A nanobody against an actinomycete AMP-binding enzyme

We begin with a lysine. It sits on a helix of our target, an AMP-binding enzyme from Actinomycetes, and both CDR1 and CDR3 of our starting nanobody gather around it. The structures we discuss are computer models, and every effect on binding is a prediction from them, with nothing measured.

Here is the target, possibly one domain of the enzyme: MVHLGRLDHQVKVRGYRVELGEIEAALRAHPGVVDAVVLAIPGDDGEVELVAACTGEVGDTDEVLTALSARLPAYMVPRTVAAFDLLPLNQNGKVDRKALGATLAGAVR

And here is the starting nanobody: QVKLEESGGGLVQAGGSLRLSCAASERLFDDDVMAWFRQAPGAEREFVAVITWGSGSTYYADSVKGRFTISRDNAKVTVYLQMNNLKREDTAVYFCAVDTSDLAKTGIVLLDYWGQGTQVTVSS

Predicted structure:
């Protein structure tokens, strides 16, 4: 086993431990979605808001949220889903989470 | 703690240009980002543009693409927003923000420091 551990994307949302990867997997299962990234943004009250970005031919992002609500507990459903042609990438070719987070922060605030 | 000082706001006629500056009080590192947001009266704050400090990569809101350009000066630790072909809907208080946090690898993103804002007013 490669010991990557669980250094991954686990956050607390209103007291629940949430694996962001589980939400991303649910998004990738939605028709038209090619890739998905979920981020947690602390709000003014210290509570974390979940926001999602996806690529592909997604169509109506409200339908994506509705479909997620049918599959996931309420605390795991992102506040917003935004569609991108391409996600921002860092110099290593990985998603630039800080740049992506800035683009999504307006939707939360 | 990083302090951000915006400047360059003012009154400008539609079709005109304005350049905003935001100076940071401490140096930034390659994976930090600086961004501009704006807030019109009665509206929620919205994203305008972001630049990655190290690479200089930039991203823009659709409403400003082709008209606004974000850039930085590493030596002055300053980010700029060149705003061309200004429209009345660009009227807002413009805020500079920075993400210097170490949380992004855990999925948490935080614009941890914000400036006071600078007013841009576009008249007809």

Numbering runs sequentially along each chain, without an antibody scheme. Our lysine is the target's Lys98. The nanobody's framework and CDR2 meet the same helix around Ala102, while CDR3 reaches a strand at the target's Ala40. Each trial alters the best nanobody so far, which we call the parent.

Trial 1 is Y59R, in CDR2, where Tyr59 rests against the target's Pro88 and Thr103. The variant is predicted to bind far more weakly. The model cannot place it reliably, so we can only infer that a flexible, charged chain is a poor replacement for the ring on this uncharged patch.

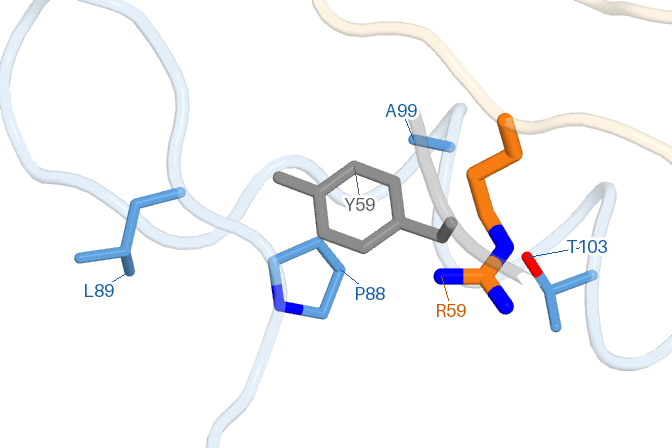
Y59R near the target's Pro88 and Thr103, with the old side chain gray, the new one orange and target residues blue. Dashes in these pictures mark polar contacts in a single prediction; the description keeps to bonds found in a majority of the models.

Trial 2, D99Y, replaces a CDR3 aspartate lying against the target's Lys98. Predicted binding is much weaker, and no trustworthy pose emerges. A bulky ring may simply not fit beside the helix.

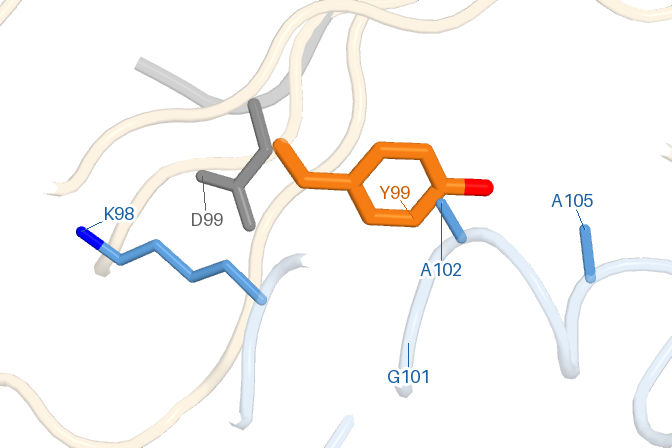
D99Y with the target's Lys98, Gly101, Ala102 and Ala105.

In trial 3 we have G107I, at a CDR3 glycine that only grazes the target's His9, Leu20 and Ala40. Binding is predicted to stay about the same, so the parent stands. Isoleucine now nestles against the target's Ala40, Ile41 and Val48, but the nanobody's Val109 loses its backbone hydrogen bond to Ala40. Gains and losses plausibly cancel.

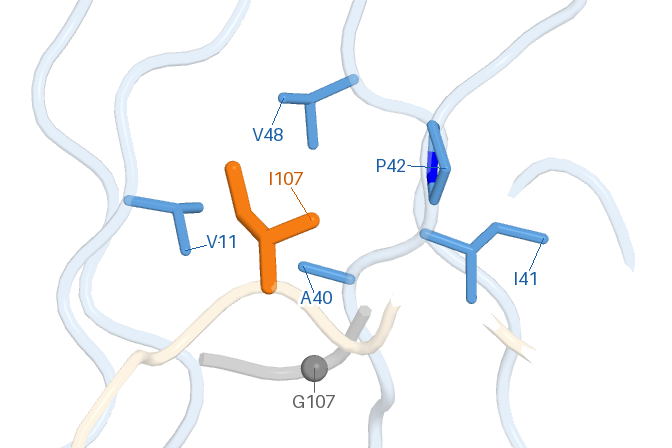
G107I, with the old binder overlaid on the new pose, by the target's Ala40, Ile41 and Val48.

Trial 4 combines T100D/L111K in CDR3. Thr100 brushes the target's Lys98, and Leu111 its Ala105. The pair is predicted to bind more weakly. Asp100 forms no salt bridge and Lys111 hardly reaches the target's Pro42, so we may be adding charges without partners, though we cannot say which matters.

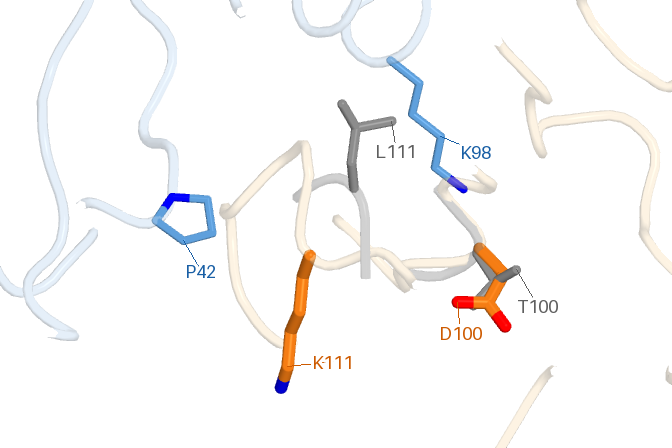
T100D/L111K, with the old binder overlaid on the new pose, near the target's Pro42 and Lys98.

Trial 5 takes us to CDR1 with D32Y, where Asp32 forms a salt bridge with the target's Lys98. We get weaker predicted binding. Tyrosine only skims the lysine, and the lost charge pairing is the likely cost.

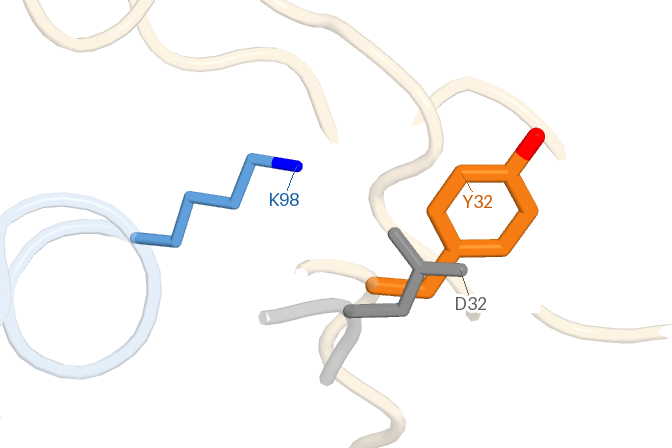
D32Y beside the target's Lys98.

Trial 6 is L110S, at a CDR3 leucine that leans on the target's Pro42. This variant is predicted to bind more tightly and becomes the parent. Serine keeps the proline contact, while the nanobody's Asp31 loses a backbone hydrogen bond to Lys98. The contacts do not explain the gain; perhaps a small polar residue suits this spot beside a target loop.

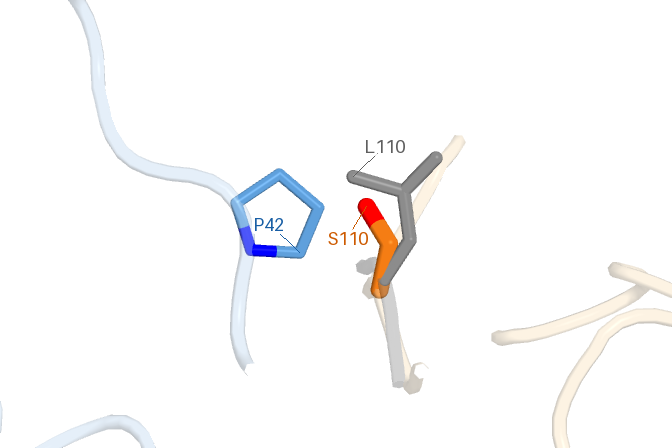
L110S beside the target's Pro42.

Trial 7 pairs G54S/G107Y. Gly54, in CDR2, lightly touches the target's Gln91, and in this parent Gly107 makes a backbone hydrogen bond with its Ala40. The prediction is weaker binding. Ser54 has no lasting contact, and Tyr107 lies against the target's Asp8, His9 and Gln10 without the Ala40 bond. The ring may displace CDR3, but either substitution could be responsible.

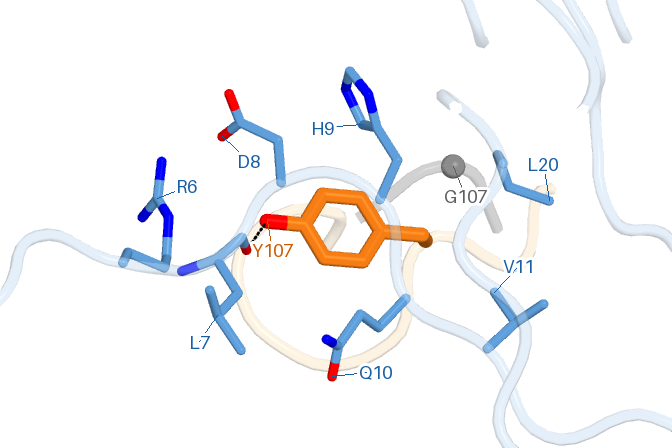
G107Y with the target's Asp8, His9, Gln10 and neighbors.

Trial 8 is V109L. This CDR3 valine sits among the target's Leu39, Arg97 and Gly101, its backbone bonded to Ala40. Predicted binding hardly moves, and we keep the parent. Leucine preserves that bond and touches Leu39, Arg97 and Lys98, so the site seems to tolerate a slightly larger hydrophobic residue.

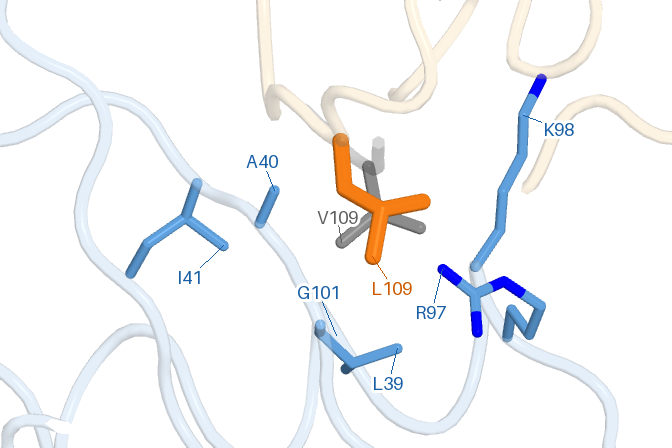
V109L among the target's Leu39, Ala40, Arg97 and Lys98.

Trial 9, D99S, changes the aspartate that now both touches the target's Lys98 and shares a backbone hydrogen bond with it. The variant is predicted to bind about as well, and is not carried forward. Serine scarcely meets the lysine, but the nanobody's Asp31 regains its bond there. Set beside the tyrosine, this suggests that size matters more than charge at position 99.

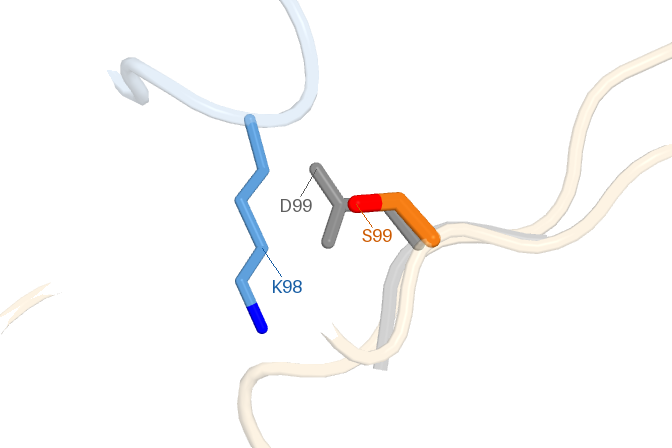
D99S beside the target's Lys98.

Trial 10 is V109E, at the valine between the target's Leu39, Arg97 and Gly101. Binding is predicted to be far weaker, and the model settles on no dependable pose. Despite the nearby positive charges, burying a carboxylate where valine and leucine both fit is probably expensive.

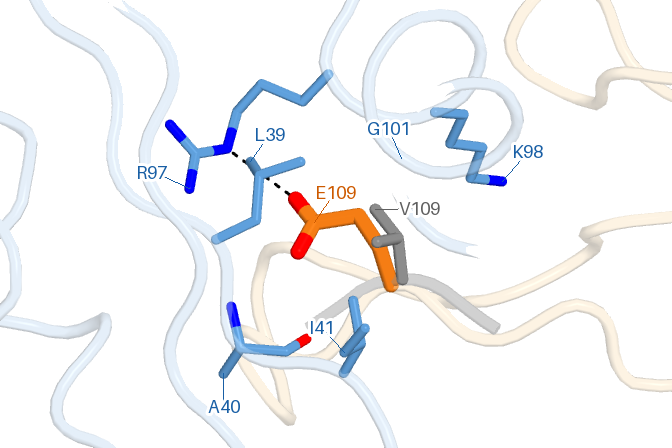
V109E with the target's Leu39, Ala40, Arg97 and Lys98.

Trial 11 brings M34V/T106S. Met34, in CDR1, has no persistent target contact, and Thr106, in CDR3, skims the target around His9, Val11 and Leu20. Together they are predicted to bind more tightly, giving us a new parent. Val34 stays clear of the target and Ser106 remains peripheral, while the nanobody's Asp31 recovers its hydrogen bond to Lys98. The loops may be sitting better, but we cannot assign the credit.

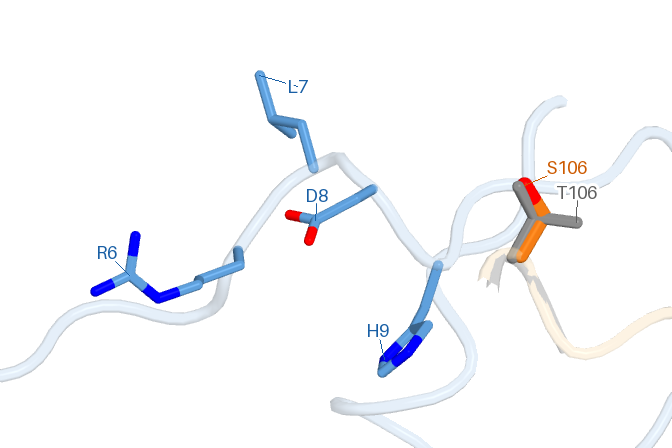
T106S near the target's Arg6, Leu7, Asp8 and His9.

Trial 12 is T52N/D99E/S106W. Thr52, in CDR2, hydrogen bonds to the target's Asp96, Asp99 touches its Lys98, and Ser106 grazes the area around its His9. The trio is expected to bind more weakly. Asn52 and Glu99 keep their predecessors' contacts and Trp106 rests on His9, so the contacts offer no clear explanation.

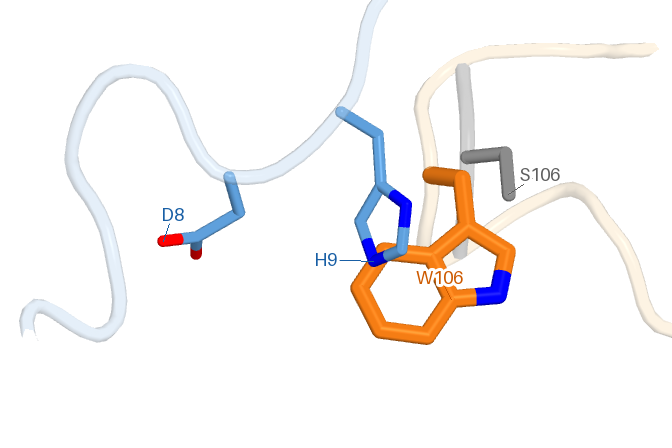
S106W beside the target's Asp8 and His9.

Trial 13, V50W, changes a CDR2 valine seated on the target's Ala99 and Ala102. Predicted binding becomes much weaker. Tryptophan adds contact with Pro88 and hydrogen bonds to Thr103 and the Ala99 backbone, yet the nanobody's Thr52 loses Asp96, and its Tyr59 loses Phe84 and Pro88. The large ring apparently makes its own contacts by crowding out its neighbors.

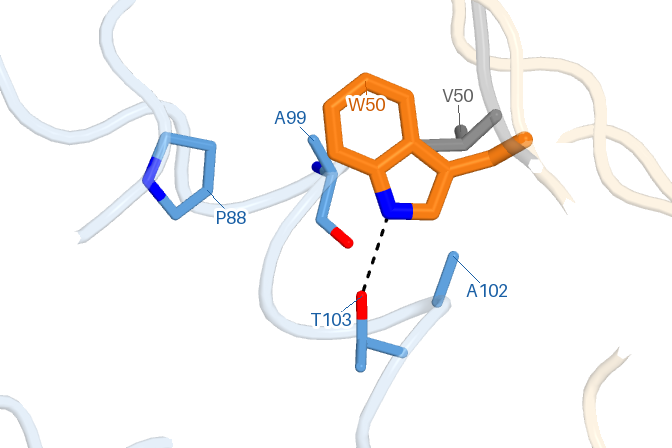
V50W against the target's Pro88, Ala99, Ala102 and Thr103.

Trial 14 joins S106Y/V109L. Ser106 lies loosely near the target's His9, while Val109 meets its Leu39 and Arg97 and bonds to Ala40. This design is predicted to bind far more weakly. Leu109 keeps the backbone bond and Tyr106 finds little to hold, while the nanobody's Tyr59 slips off Phe84 and Thr103. Leucine alone was neutral in an earlier parent, so we suspect the tyrosine or the combination.

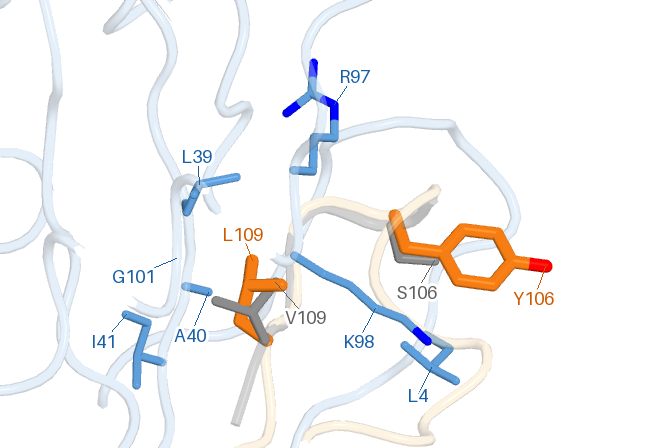
S106Y/V109L with the target's Leu39, Ala40, Ile41 and Lys98.

Trial 15 is S106H alone, at the serine skirting the target's Asp8, His9, Val11 and Leu20. We see essentially no change in predicted binding, and the parent stays. Histidine makes similarly faint contacts, so this position seems to contribute little directly.

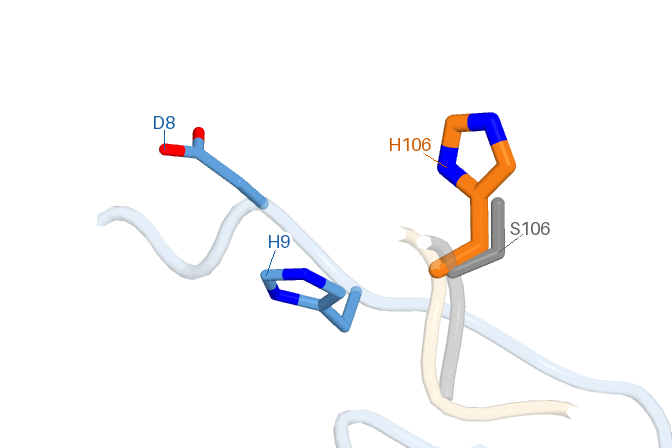
S106H near the target's Asp8 and His9.

Trial 16 is D32S/V33S/V50I. In CDR1, Asp32 pairs with the target's Lys98 and Val33 lies against it, while Val50 covers its Ala99 and Ala102. A large weakening of binding is predicted. The salt bridge disappears, Ser33 loses touch, and Ile50 retains only Ala99. Loosening the hold on the lysine is a likely cause, although the three effects are entangled.

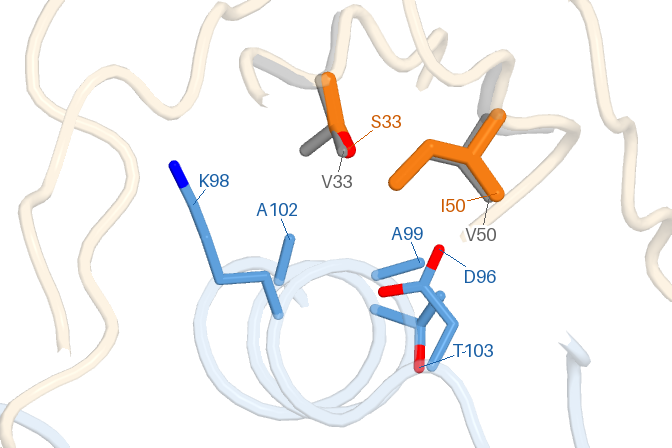
V33S/V50I with the target's Lys98, Ala99 and Ala102.

Trial 17 gives us Y59V/T100W/S101N. Tyr59 spans the target's Phe84, Pro88 and Thr103, Thr100 brushes its Lys98, and Ser101 shares a backbone hydrogen bond with that lysine. The variant is predicted to bind much more weakly. Asn101 keeps the bond and Trp100 adds little, while Val59 no longer reaches Phe84. Losing the ring may contribute, and a new salt bridge from the nanobody's Asp99 to Lys98 does not compensate.

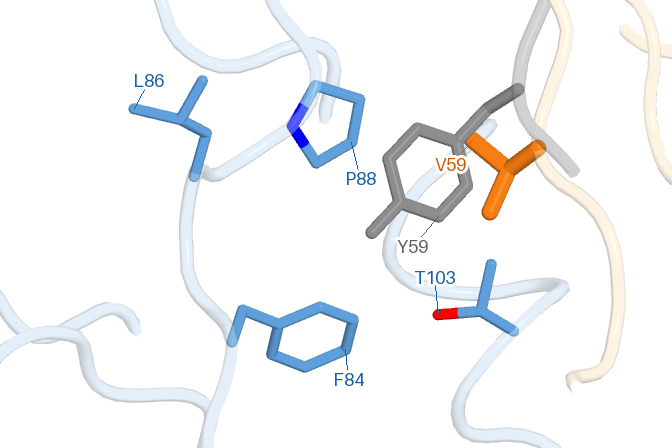
Y59V with the target's Phe84, Leu86, Pro88 and Thr103.

Trial 18, S55N/Y59E, changes two CDR2 residues, Ser55 against the target's Gln91 and Tyr59 across its Phe84, Pro88 and Thr103. Weaker binding is predicted. Asn55 still meets Gln91, but Glu59 holds only Pro88. That again suggests a patch suited to an aromatic ring, though the substitution is not isolated.

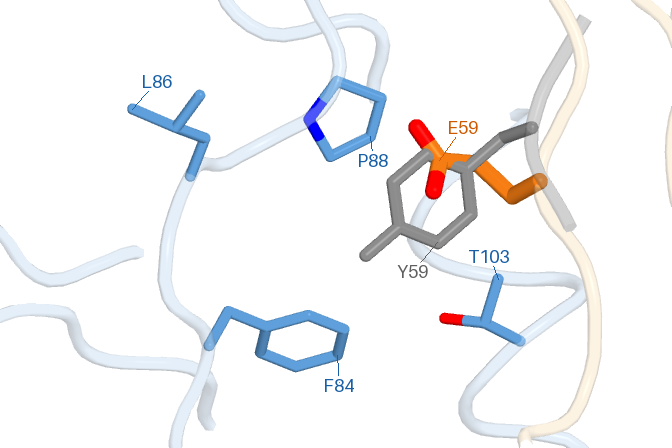
Y59E with the target's Phe84, Leu86, Pro88 and Thr103.

Trial 19 is S101T/K105E/S106T, all in CDR3. Ser101 and Lys105 make backbone hydrogen bonds with the target's Lys98 and His9 respectively, and Ser106 touches lightly nearby. The combination is predicted to bind more tightly and becomes the parent. Thr101 keeps its bond, while Glu105 and Thr106 just reach the target's Arg6. The nanobody's Arg45 gains a backbone bond with Ala107, and its Tyr59 trades Phe84 for Leu87, although its Asp62 approaches the like-charged Asp85. A small resettling of the whole interface may explain the gain, which we cannot pin on one substitution.

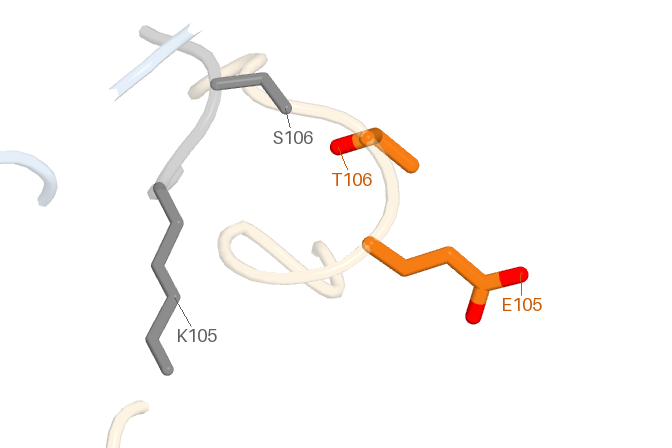
K105E/S106T, with the old binder overlaid on the new pose and no target residue near enough to draw.

That design is our best overall, with a confidently modelled interface and far tighter predicted binding than the start. It carries M34V/S101T/K105E/L110S, position 106 having returned to threonine.

Its sequence is: QVKLEESGGGLVQAGGSLRLSCAASERLFDDDVVAWFRQAPGAEREFVAVITWGSGSTYYADSVKGRFTISRDNAKVTVYLQMNNLKREDTAVYFCAVDTTDLAETGIVSLDYWGQGTQVTVSS

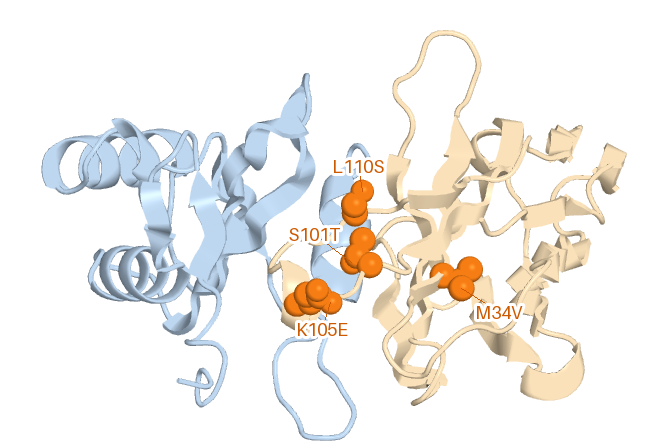
The final complex, with the target pale blue, the binder pale orange and side chains that differ from the start as orange spheres.

So what does this target want? The predictions favor surrounding its Lys98 with acidic and nonpolar groups. In the final nanobody, Asp31, Asp32 and Asp99 form salt bridges to it, Thr101 shares a backbone hydrogen bond, and Val33 and Leu103 lie alongside. The acid at position 32 looks worth keeping, whereas position 99 also accepts a small neutral residue.

Along the rest of that helix, the models favor a compact valine at nanobody position 50 and an aromatic ring at 59, reaching the target's Pro88 and Thr103. The framework's Phe37 and Phe47 cover the target's Ala102 throughout, though no trial tests them. At the strand, the predictions favor a modest hydrophobic residue at nanobody position 109, backbone bonded to the target's Ala40, with serine preferred to leucine at 110.

They argue against bulky rings at nanobody positions 50 and 99, a negative charge at 109, and giving up the tyrosine at 59. And they caution us against chasing extra contacts, since the gains here come with small or polar residues, mostly at the margins of the interface.